The target was a PilZ domain-containing protein from Oceanospirillaceae.

Target sequence: MTVQTSADQRMEPRWVLKSTVSVFQTDTKEYLGLLVNCSTAGLMLSTYQPMEPGVTINIDLVDIPPNIDGRRTGQCTAEVMWSDQLTPSLYGSGCRVIEATDIMRSMMKQYTHT

Starting nanobody, numbered sequentially along the chain: DVQLVESGGGLVQAGGSLRLSCAASGFTLGSSHVYWGRQAPGKGREWVSDISPNGGKKYYASSVKGRFTISRDNAKNTLYLQMNNLKPEDTALYYCVKLDLYFNGSIEYVWGQGTQVTVSS

Predicted structure:
Amino acid sequence: MTVQTSADQRMEPRWVLKSTVSVFQTDTKEYLGLLVNCSTAGLMLSTYQPMEPGVTINIDLVDIPPNIDGRRTGQCTAEVMWSDQLTPSLYGSGCRVIEATDIMRSMMKQYTHT
Amino acid sequence: DVQLVESGGGLVQAGGSLRLSCAASGFTLGSSHVYWGRQAPGKGREWVSDISPNGGKKYYASSVKGRFTISRDNAKNTLYLQMNNLKPEDTALYYCVKLDLYFNGSIEYVWGQGTQVTVSS
Repeated sequence: MTVQTSADQRMEPRWVLKSTVSVFQTDTKEYLGLLVNCSTAGLMLSTYQPMEPGVTINIDLVDIPPNIDGRRTGQCTAEVMWSDQLTPSLYGSGCRVIEATDIMRSMMKQYTHT
Repeated sequence: DVQLVESGGGLVQAGGSLRLSCAASGFTLGSSHVYWGRQAPGKGREWVSDISPNGGKKYYASSVKGRFTISRDNAKNTLYLQMNNLKPEDTALYYCVKLDLYFNGSIEYVWGQGTQVTVSS
């Protein structure tokens, strides 16, 4: 039996997906970009529009094969904690998860444990 | 291992065209951010163009907009740059870059070796 501890989180393990986890704005369905990484309480996103620290966003994370058998959509509310421009078109942002659906929490747990 | 291998460069007269390829291995192009850059002799590196992982958003440096077109073939895991109406100012080593962002805010770059484009006047 493996128990996740705070020490595991301090190592900030690199998470590698077999396929893309796409990020969409919940209300408008606008494509934002990719989930880059996550922890038990946070997300790192790369998007093709700027994010302003302090803003709360509602996002859908869409996960498809081969990550899982079928299609899975997690939904969460997150606060943007920091954002940096990576290229003239691309932004990287770290977010704190405020609220999440059960599916979203399950996705985050699976991604951080592999 | 992650690899990016560029090809398609060469010597071309001004006004001509070339199509560059960037063959990726060790990862899937649609799961990562990969872009074209270039470096002219004695100059710093310049971002040229990128395409979103879903293929729906394409971006270009102002110096190449309207002349260059980025595209991707997912079946071949290959990124392309179609370069039309080439100018001597486009002379550079062209390379593709895989950009990885980690949770601690650090950025890792994987660079291809590049393919030389030389535009004669």

All structures and binding outcomes here were computed, and none was measured in an experiment.

## Design 1: positions 35 and 99

With Y to G at position 35 and L to M at position 99, the binder was predicted to hold the target far less firmly. Its Y35 in CDR1 had rested against target T87, and its L99 in CDR3 against target L86. The variant could not be placed reliably. Losing the aromatic ring may have left a gap, though either replacement could have been responsible.

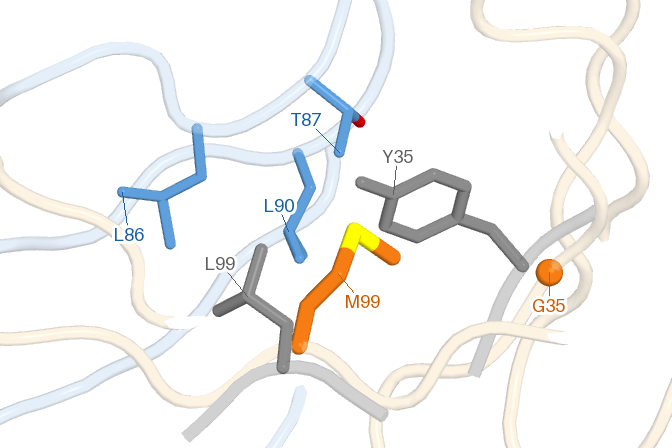
Y to G at position 35 and L to M at position 99, laid onto the parent's pose, with old side chains gray, new ones orange and target L86, T87 and L90 blue. These views use one predicted model apiece and draw its polar contacts as dashes; the text counts only contacts that most of the models share.

## Design 2: position 54

Our calculations indicated that N to I at position 54 was roughly neutral toward complex formation. Both side chains lay against target Y31, so this CDR2 contact apparently did not need an amide. Binder S31 gained a contact with target S19, but the starting nanobody remained the parent sequence.

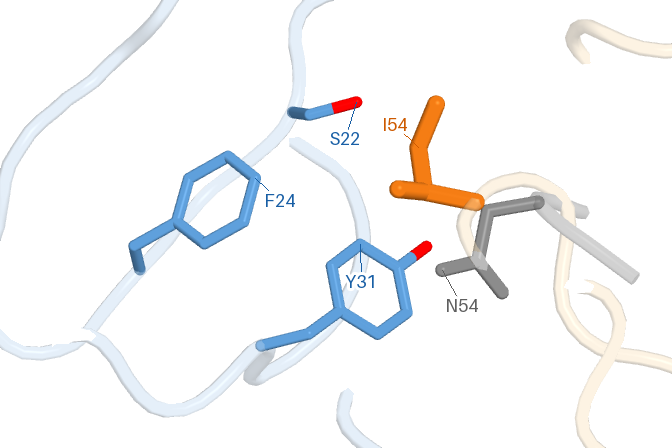
N to I at position 54, with target S22, F24 and Y31.

## Design 3: positions 50, 52, 101 and 102

With D to Y at position 50, S to I at 52, L to Y at 101 and Y to F at 102, predicted affinity fell steeply. Binder D50 had hydrogen-bonded to target T87 and S89, and binder Y102 to target R14. Binder S52 had touched target Y48, and binder L101 target M44 and G92. No dependable pose emerged, perhaps because of lost hydrogen bonds or crowding by the new tyrosines.

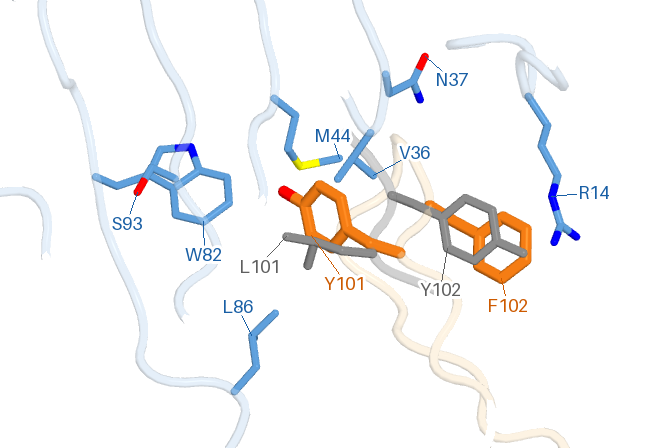
L to Y at position 101 and Y to F at 102, laid onto the parent's pose, with target R14, V36, M44 and L86.

## Design 4: position 52

Engineered into the parent sequence, S to M at position 52 tightened predicted binding. Serine had touched only target Y48, while methionine also reached target Y31. A long, flexible, nonpolar side chain plausibly suited these aromatic rings. The binder shifted, bringing its P53 against target Y31 and drawing its L99 away from target L86. This became the parent sequence.

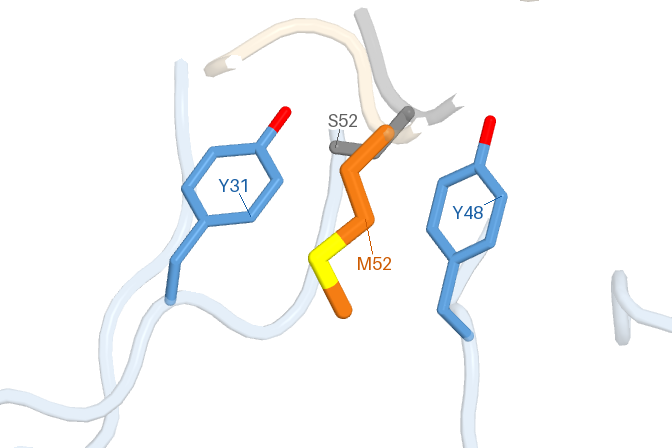
S to M at position 52, with target Y31 and Y48.

## Design 5: position 106

Replacing S with F at position 106 yielded a binder predicted to be about equivalent to the parent sequence. This CDR3 residue traded target T2 for S6 and A7, and in the shifted pose binder L101 met target L86. A ring near the target's N-terminus seemed to offer no net benefit, and it was not kept.

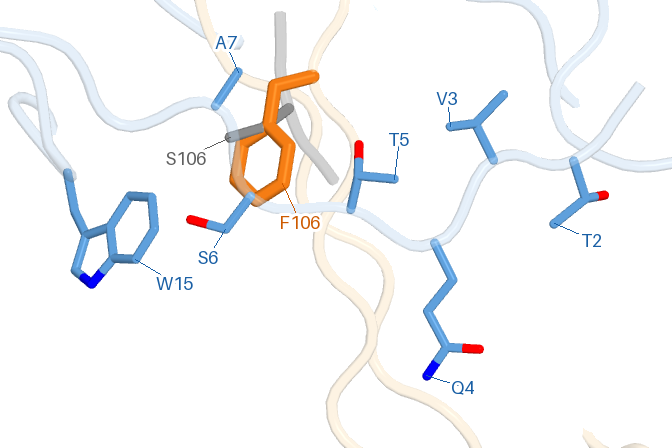
S to F at position 106, with target T2, S6, A7 and W15.

## Design 6: positions 101 and 105

With L to I at position 101 and G to P at 105, the modelled binder held the target about as firmly. Its I101 kept target V36 and M44, adding target L86 and a backbone hydrogen bond to target N37. Binder P105 leaned on target W82, whereas glycine had only grazed target M44. The pose moved, and despite the extra contacts the parent sequence stayed.

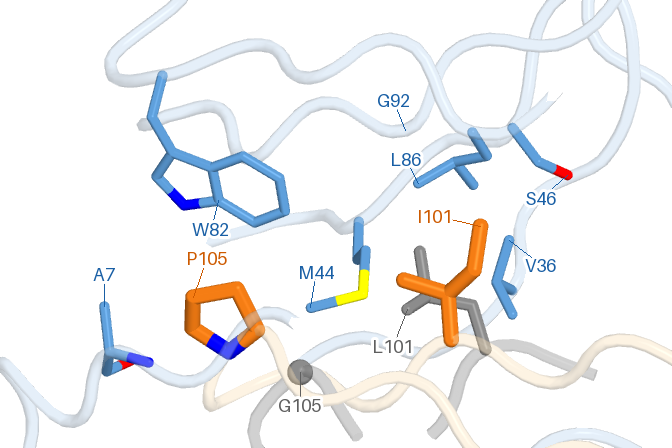
L to I at position 101 and G to P at 105, with target V36, M44, W82 and L86.

## Design 7: positions 31, 54, 99 and 102

Our calculations indicated that S to E at position 31, N to D at 54, L to T at 99 and Y to L at 102 together strongly disfavored complex formation. In the parent, S31 made a backbone hydrogen bond to target T20, N54 touched target Y31, and Y102 lay along target R14, W15 and V16, while L99 made only glancing contacts. With no trustworthy pose for the variant, the cause remained unclear.

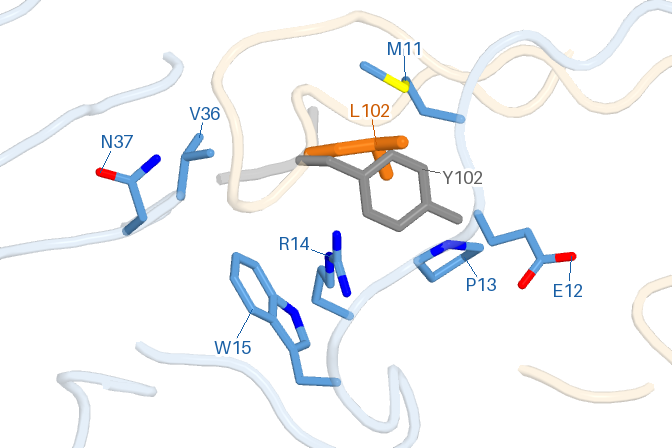
Y to L at position 102, with target R14, W15, V36 and N37.

## Design 8: positions 35 and 101

With Y to S at position 35 and L to V at 101, computed affinity fell. Binder Y35 had only brushed target T87, while binder L101 had sat against target V36 and M44. Both side chains shrank, and the pose became uncertain. Valine may have been too short for that nonpolar patch, or the tyrosine may have supported the binder's own loops.

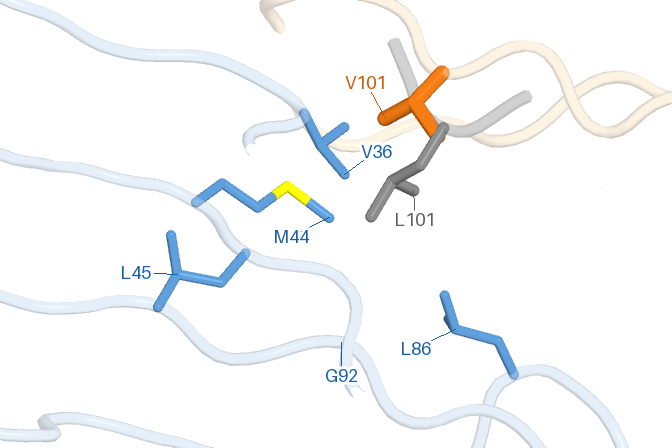
L to V at position 101, with target V36, M44 and L86.

## Design 9: positions 33, 54, 102 and 103

Introduced together, H to E at position 33, N to L at 54, Y to E at 102 and F to S at 103 greatly loosened predicted binding. Binder H33 had nestled among target L34, S46, Y48 and L90, hydrogen-bonding to S46 and Y48. Binder N54 had met target Y31, and the two CDR3 rings had covered target R14 to V16 and N37. Removing three rings probably cost too much packing, though no reliable pose was available to check.

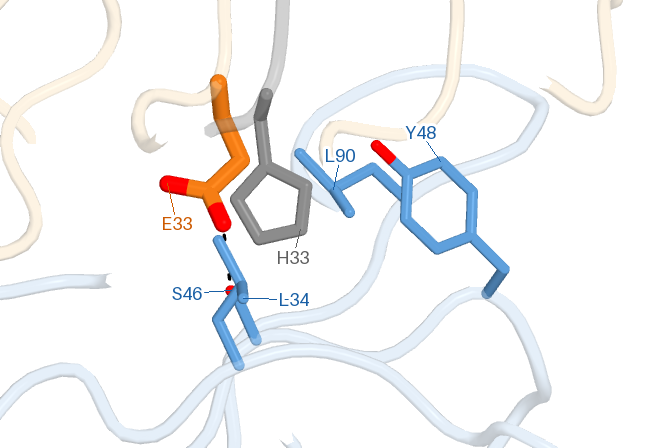
H to E at position 33, with target L34, S46, Y48 and L90.

## Design 10: positions 53 and 102

P to L at position 53 and Y to S at 102 yielded a tighter predicted binder. Leucine kept proline's contacts with target Y31, L34 and Y48 and added a backbone hydrogen bond to Y48, possibly because replacing proline frees a backbone NH. Serine gave up tyrosine's packing along target R14 to V16, but binder F103 picked up target V16, and binder L101 and I107 reached target L86. Neither replacement was tested alone, and both entered the parent sequence.

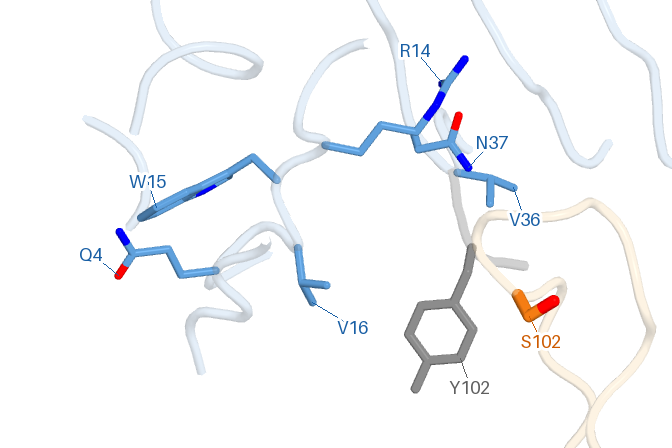
Y to S at position 102, with target R14, W15, V16 and N37.

## Design 11: positions 50, 53, 59 and 101

With D to S at position 50, L to D at 53, Y to W at 59 and L to I at 101, the binder was expected to hold the target much less firmly. Its S50 and W59 kept the old contacts, and its D53 even added hydrogen bonds to target Y31 and Y48. However, the pose shifted, binder I101 lost target L86, and binder H33 lost target L34 and S46. Burying a charge at 53 or removing one at 50 may have outweighed the new bonds.

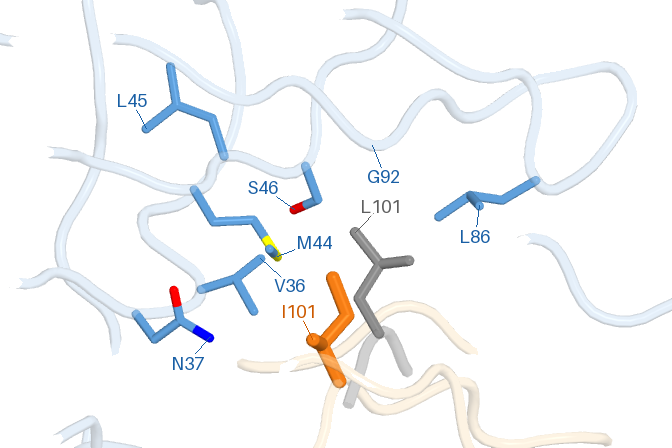
L to I at position 101, with target V36, M44 and L86.

## Design 12: positions 54 and 105

Our calculations indicated that N to V at position 54 and G to D at 105 were about neutral toward complex formation. Valine kept the contact with target Y31, while aspartate found no lasting partner. The binder moved and its F103 came off target N37. Neither replacement was carried forward.

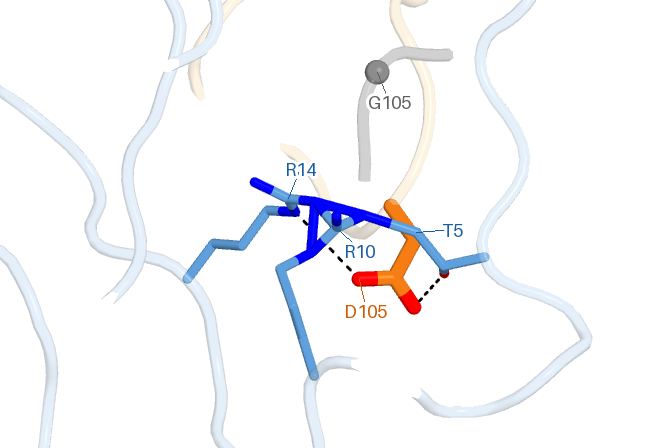
G to D at position 105, with the old binder laid onto the new pose near target T5, R10 and R14.

## Design 13: positions 54, 59, 101 and 107

With N to I at position 54, Y to F at 59, L to I at 101 and I to V at 107, predicted affinity rose. Binder I54 still met target Y31, and binder F59 still met target Y48 and S89. Binder I101 kept target V36 and L86 but lost M44, binder V107 eased away from target L86, and binder D50 gained packing against target S89.

These small changes did not clearly explain the gain. A less polar CDR2 may have been easier to bury, although I54 alone had been neutral earlier. All four replacements joined the parent sequence.

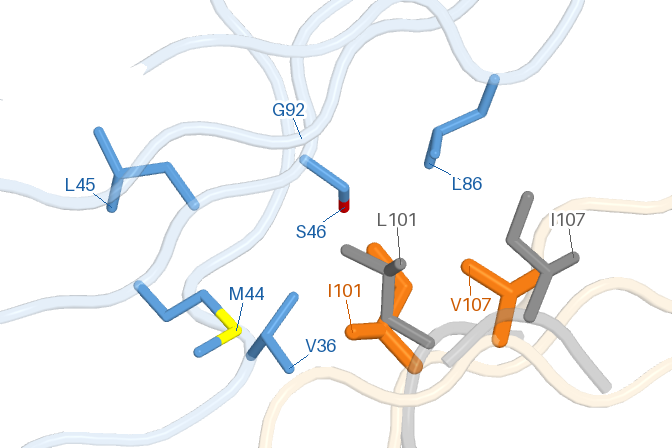
L to I at position 101 and I to V at 107, with target V36, M44 and L86.

## Design 14: positions 33 and 51

Built into the parent sequence, H to P at position 33 and I to Y at 51 sharply loosened modelled binding. Proline still touched target S46 and L90, but lost histidine's hydrogen bonds and its packing with target L34 and Y48. As the pose shifted, binder L53 also lost target L34 and its backbone bond to target Y48. Position 51 stayed at the margin, making the missing histidine the likelier cause.

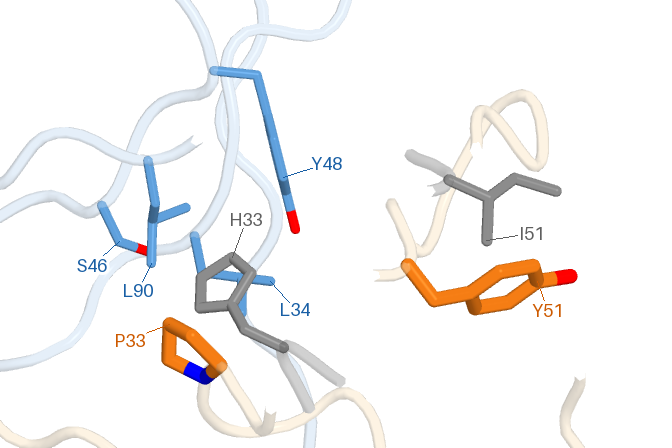
H to P at position 33 and I to Y at 51, with target L34, S46, Y48 and L90.

## Design 15: position 50

D to N at position 50 yielded a far looser predicted binder. Asparagine kept the hydrogen bond to target S89 and lost only the packing against it, which hardly explained so large a drop. The two side chains are nearly the same size, so the negative charge may have mattered, perhaps by making a stronger hydrogen bond.

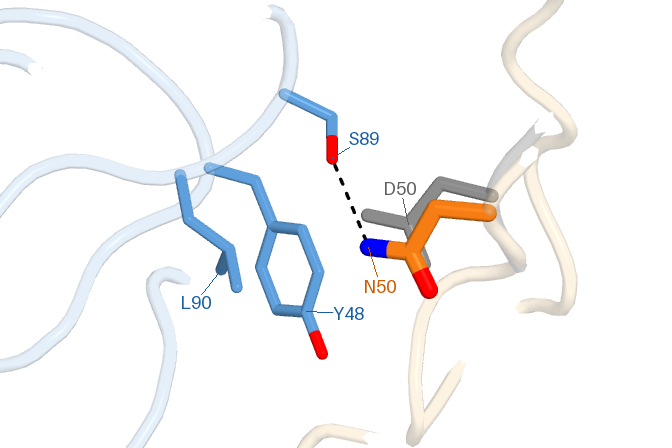
D to N at position 50, with target Y48, S89 and L90.

## Design 16: positions 53 and 109

With L to R at position 53 and Y to R at 109, the binder was predicted to grip the target far less firmly. Its R53 hydrogen-bonded to target Y31 but lost leucine's packing on that ring and the backbone bond to target Y48. Its R109 bonded to the backbone of target L86, which tyrosine had only skimmed. Binder S31 and D50 also lost packing. The new bonds probably did not repay the cost of placing charges against largely nonpolar surfaces.

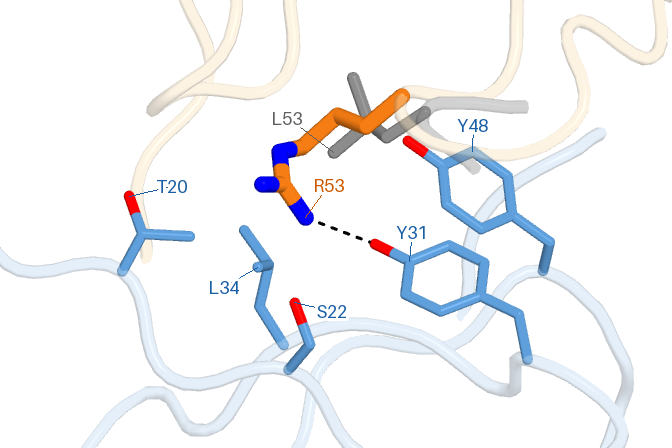
L to R at position 53, with target Y31, L34 and Y48.

## Design 17: position 51

Our calculations indicated that I to V at position 51 was essentially neutral toward complex formation. Both side chains scarcely reached target Y48, so trimming a methyl group changed little at the interface. The parent sequence was retained.

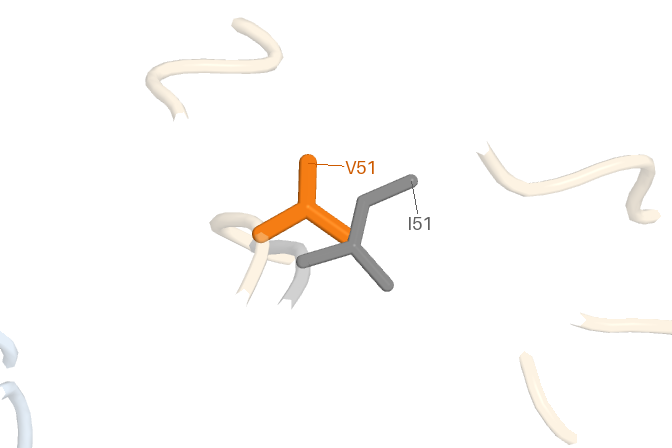
I to V at position 51, with no target residue close enough to be drawn.

## What the predictions favor

The best overall was design 13, predicted to bind far better than the starting nanobody. It carried the new residues M52, L53, I54, F59, I101, S102 and V107.

Final sequence: DVQLVESGGGLVQAGGSLRLSCAASGFTLGSSHVYWGRQAPGKGREWVSDIMLIGGKKFYASSVKGRFTISRDNAKNTLYLQMNNLKPEDTALYYCVKLDISFNGSVEYVWGQGTQVTVSS

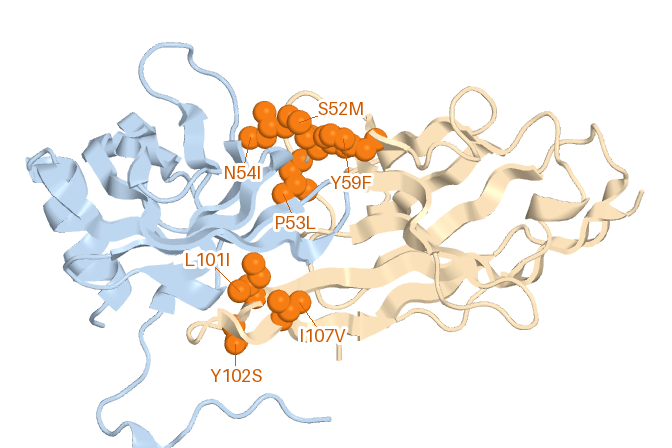
The final complex, with the target pale blue, the binder pale orange and side chains that differ from the start as orange spheres.

Against this target, the predictions favor a nonpolar CDR2 over target Y31, L34 and Y48. Methionine at binder position 52 was the only gain traced to a single replacement, while L53, I54 and F59 arrived in improved combinations. Beside that patch, they favor two polar anchors: binder H33 bonding to target S46 and Y48, and a negatively charged binder D50 at target S89.

The rest of the modelled interface relied mostly on aromatic and aliphatic packing. Binder Y35 and W47 covered target T87, with W47 also on target P88. Binder L99 and I101 met target L86, and binder F103 met target L17 and N37. Leucine or isoleucine served at position 101, a small serine sufficed at 102, and positions 54, 105 and 106 tolerated change.

The predictions argue most directly against neutralizing binder D50. They also discourage replacing H33, shrinking Y35 or putting either charge at position 53, although those changes were tested only alongside others. Extra contacts or hydrogen bonds were no guarantee of tighter predicted binding.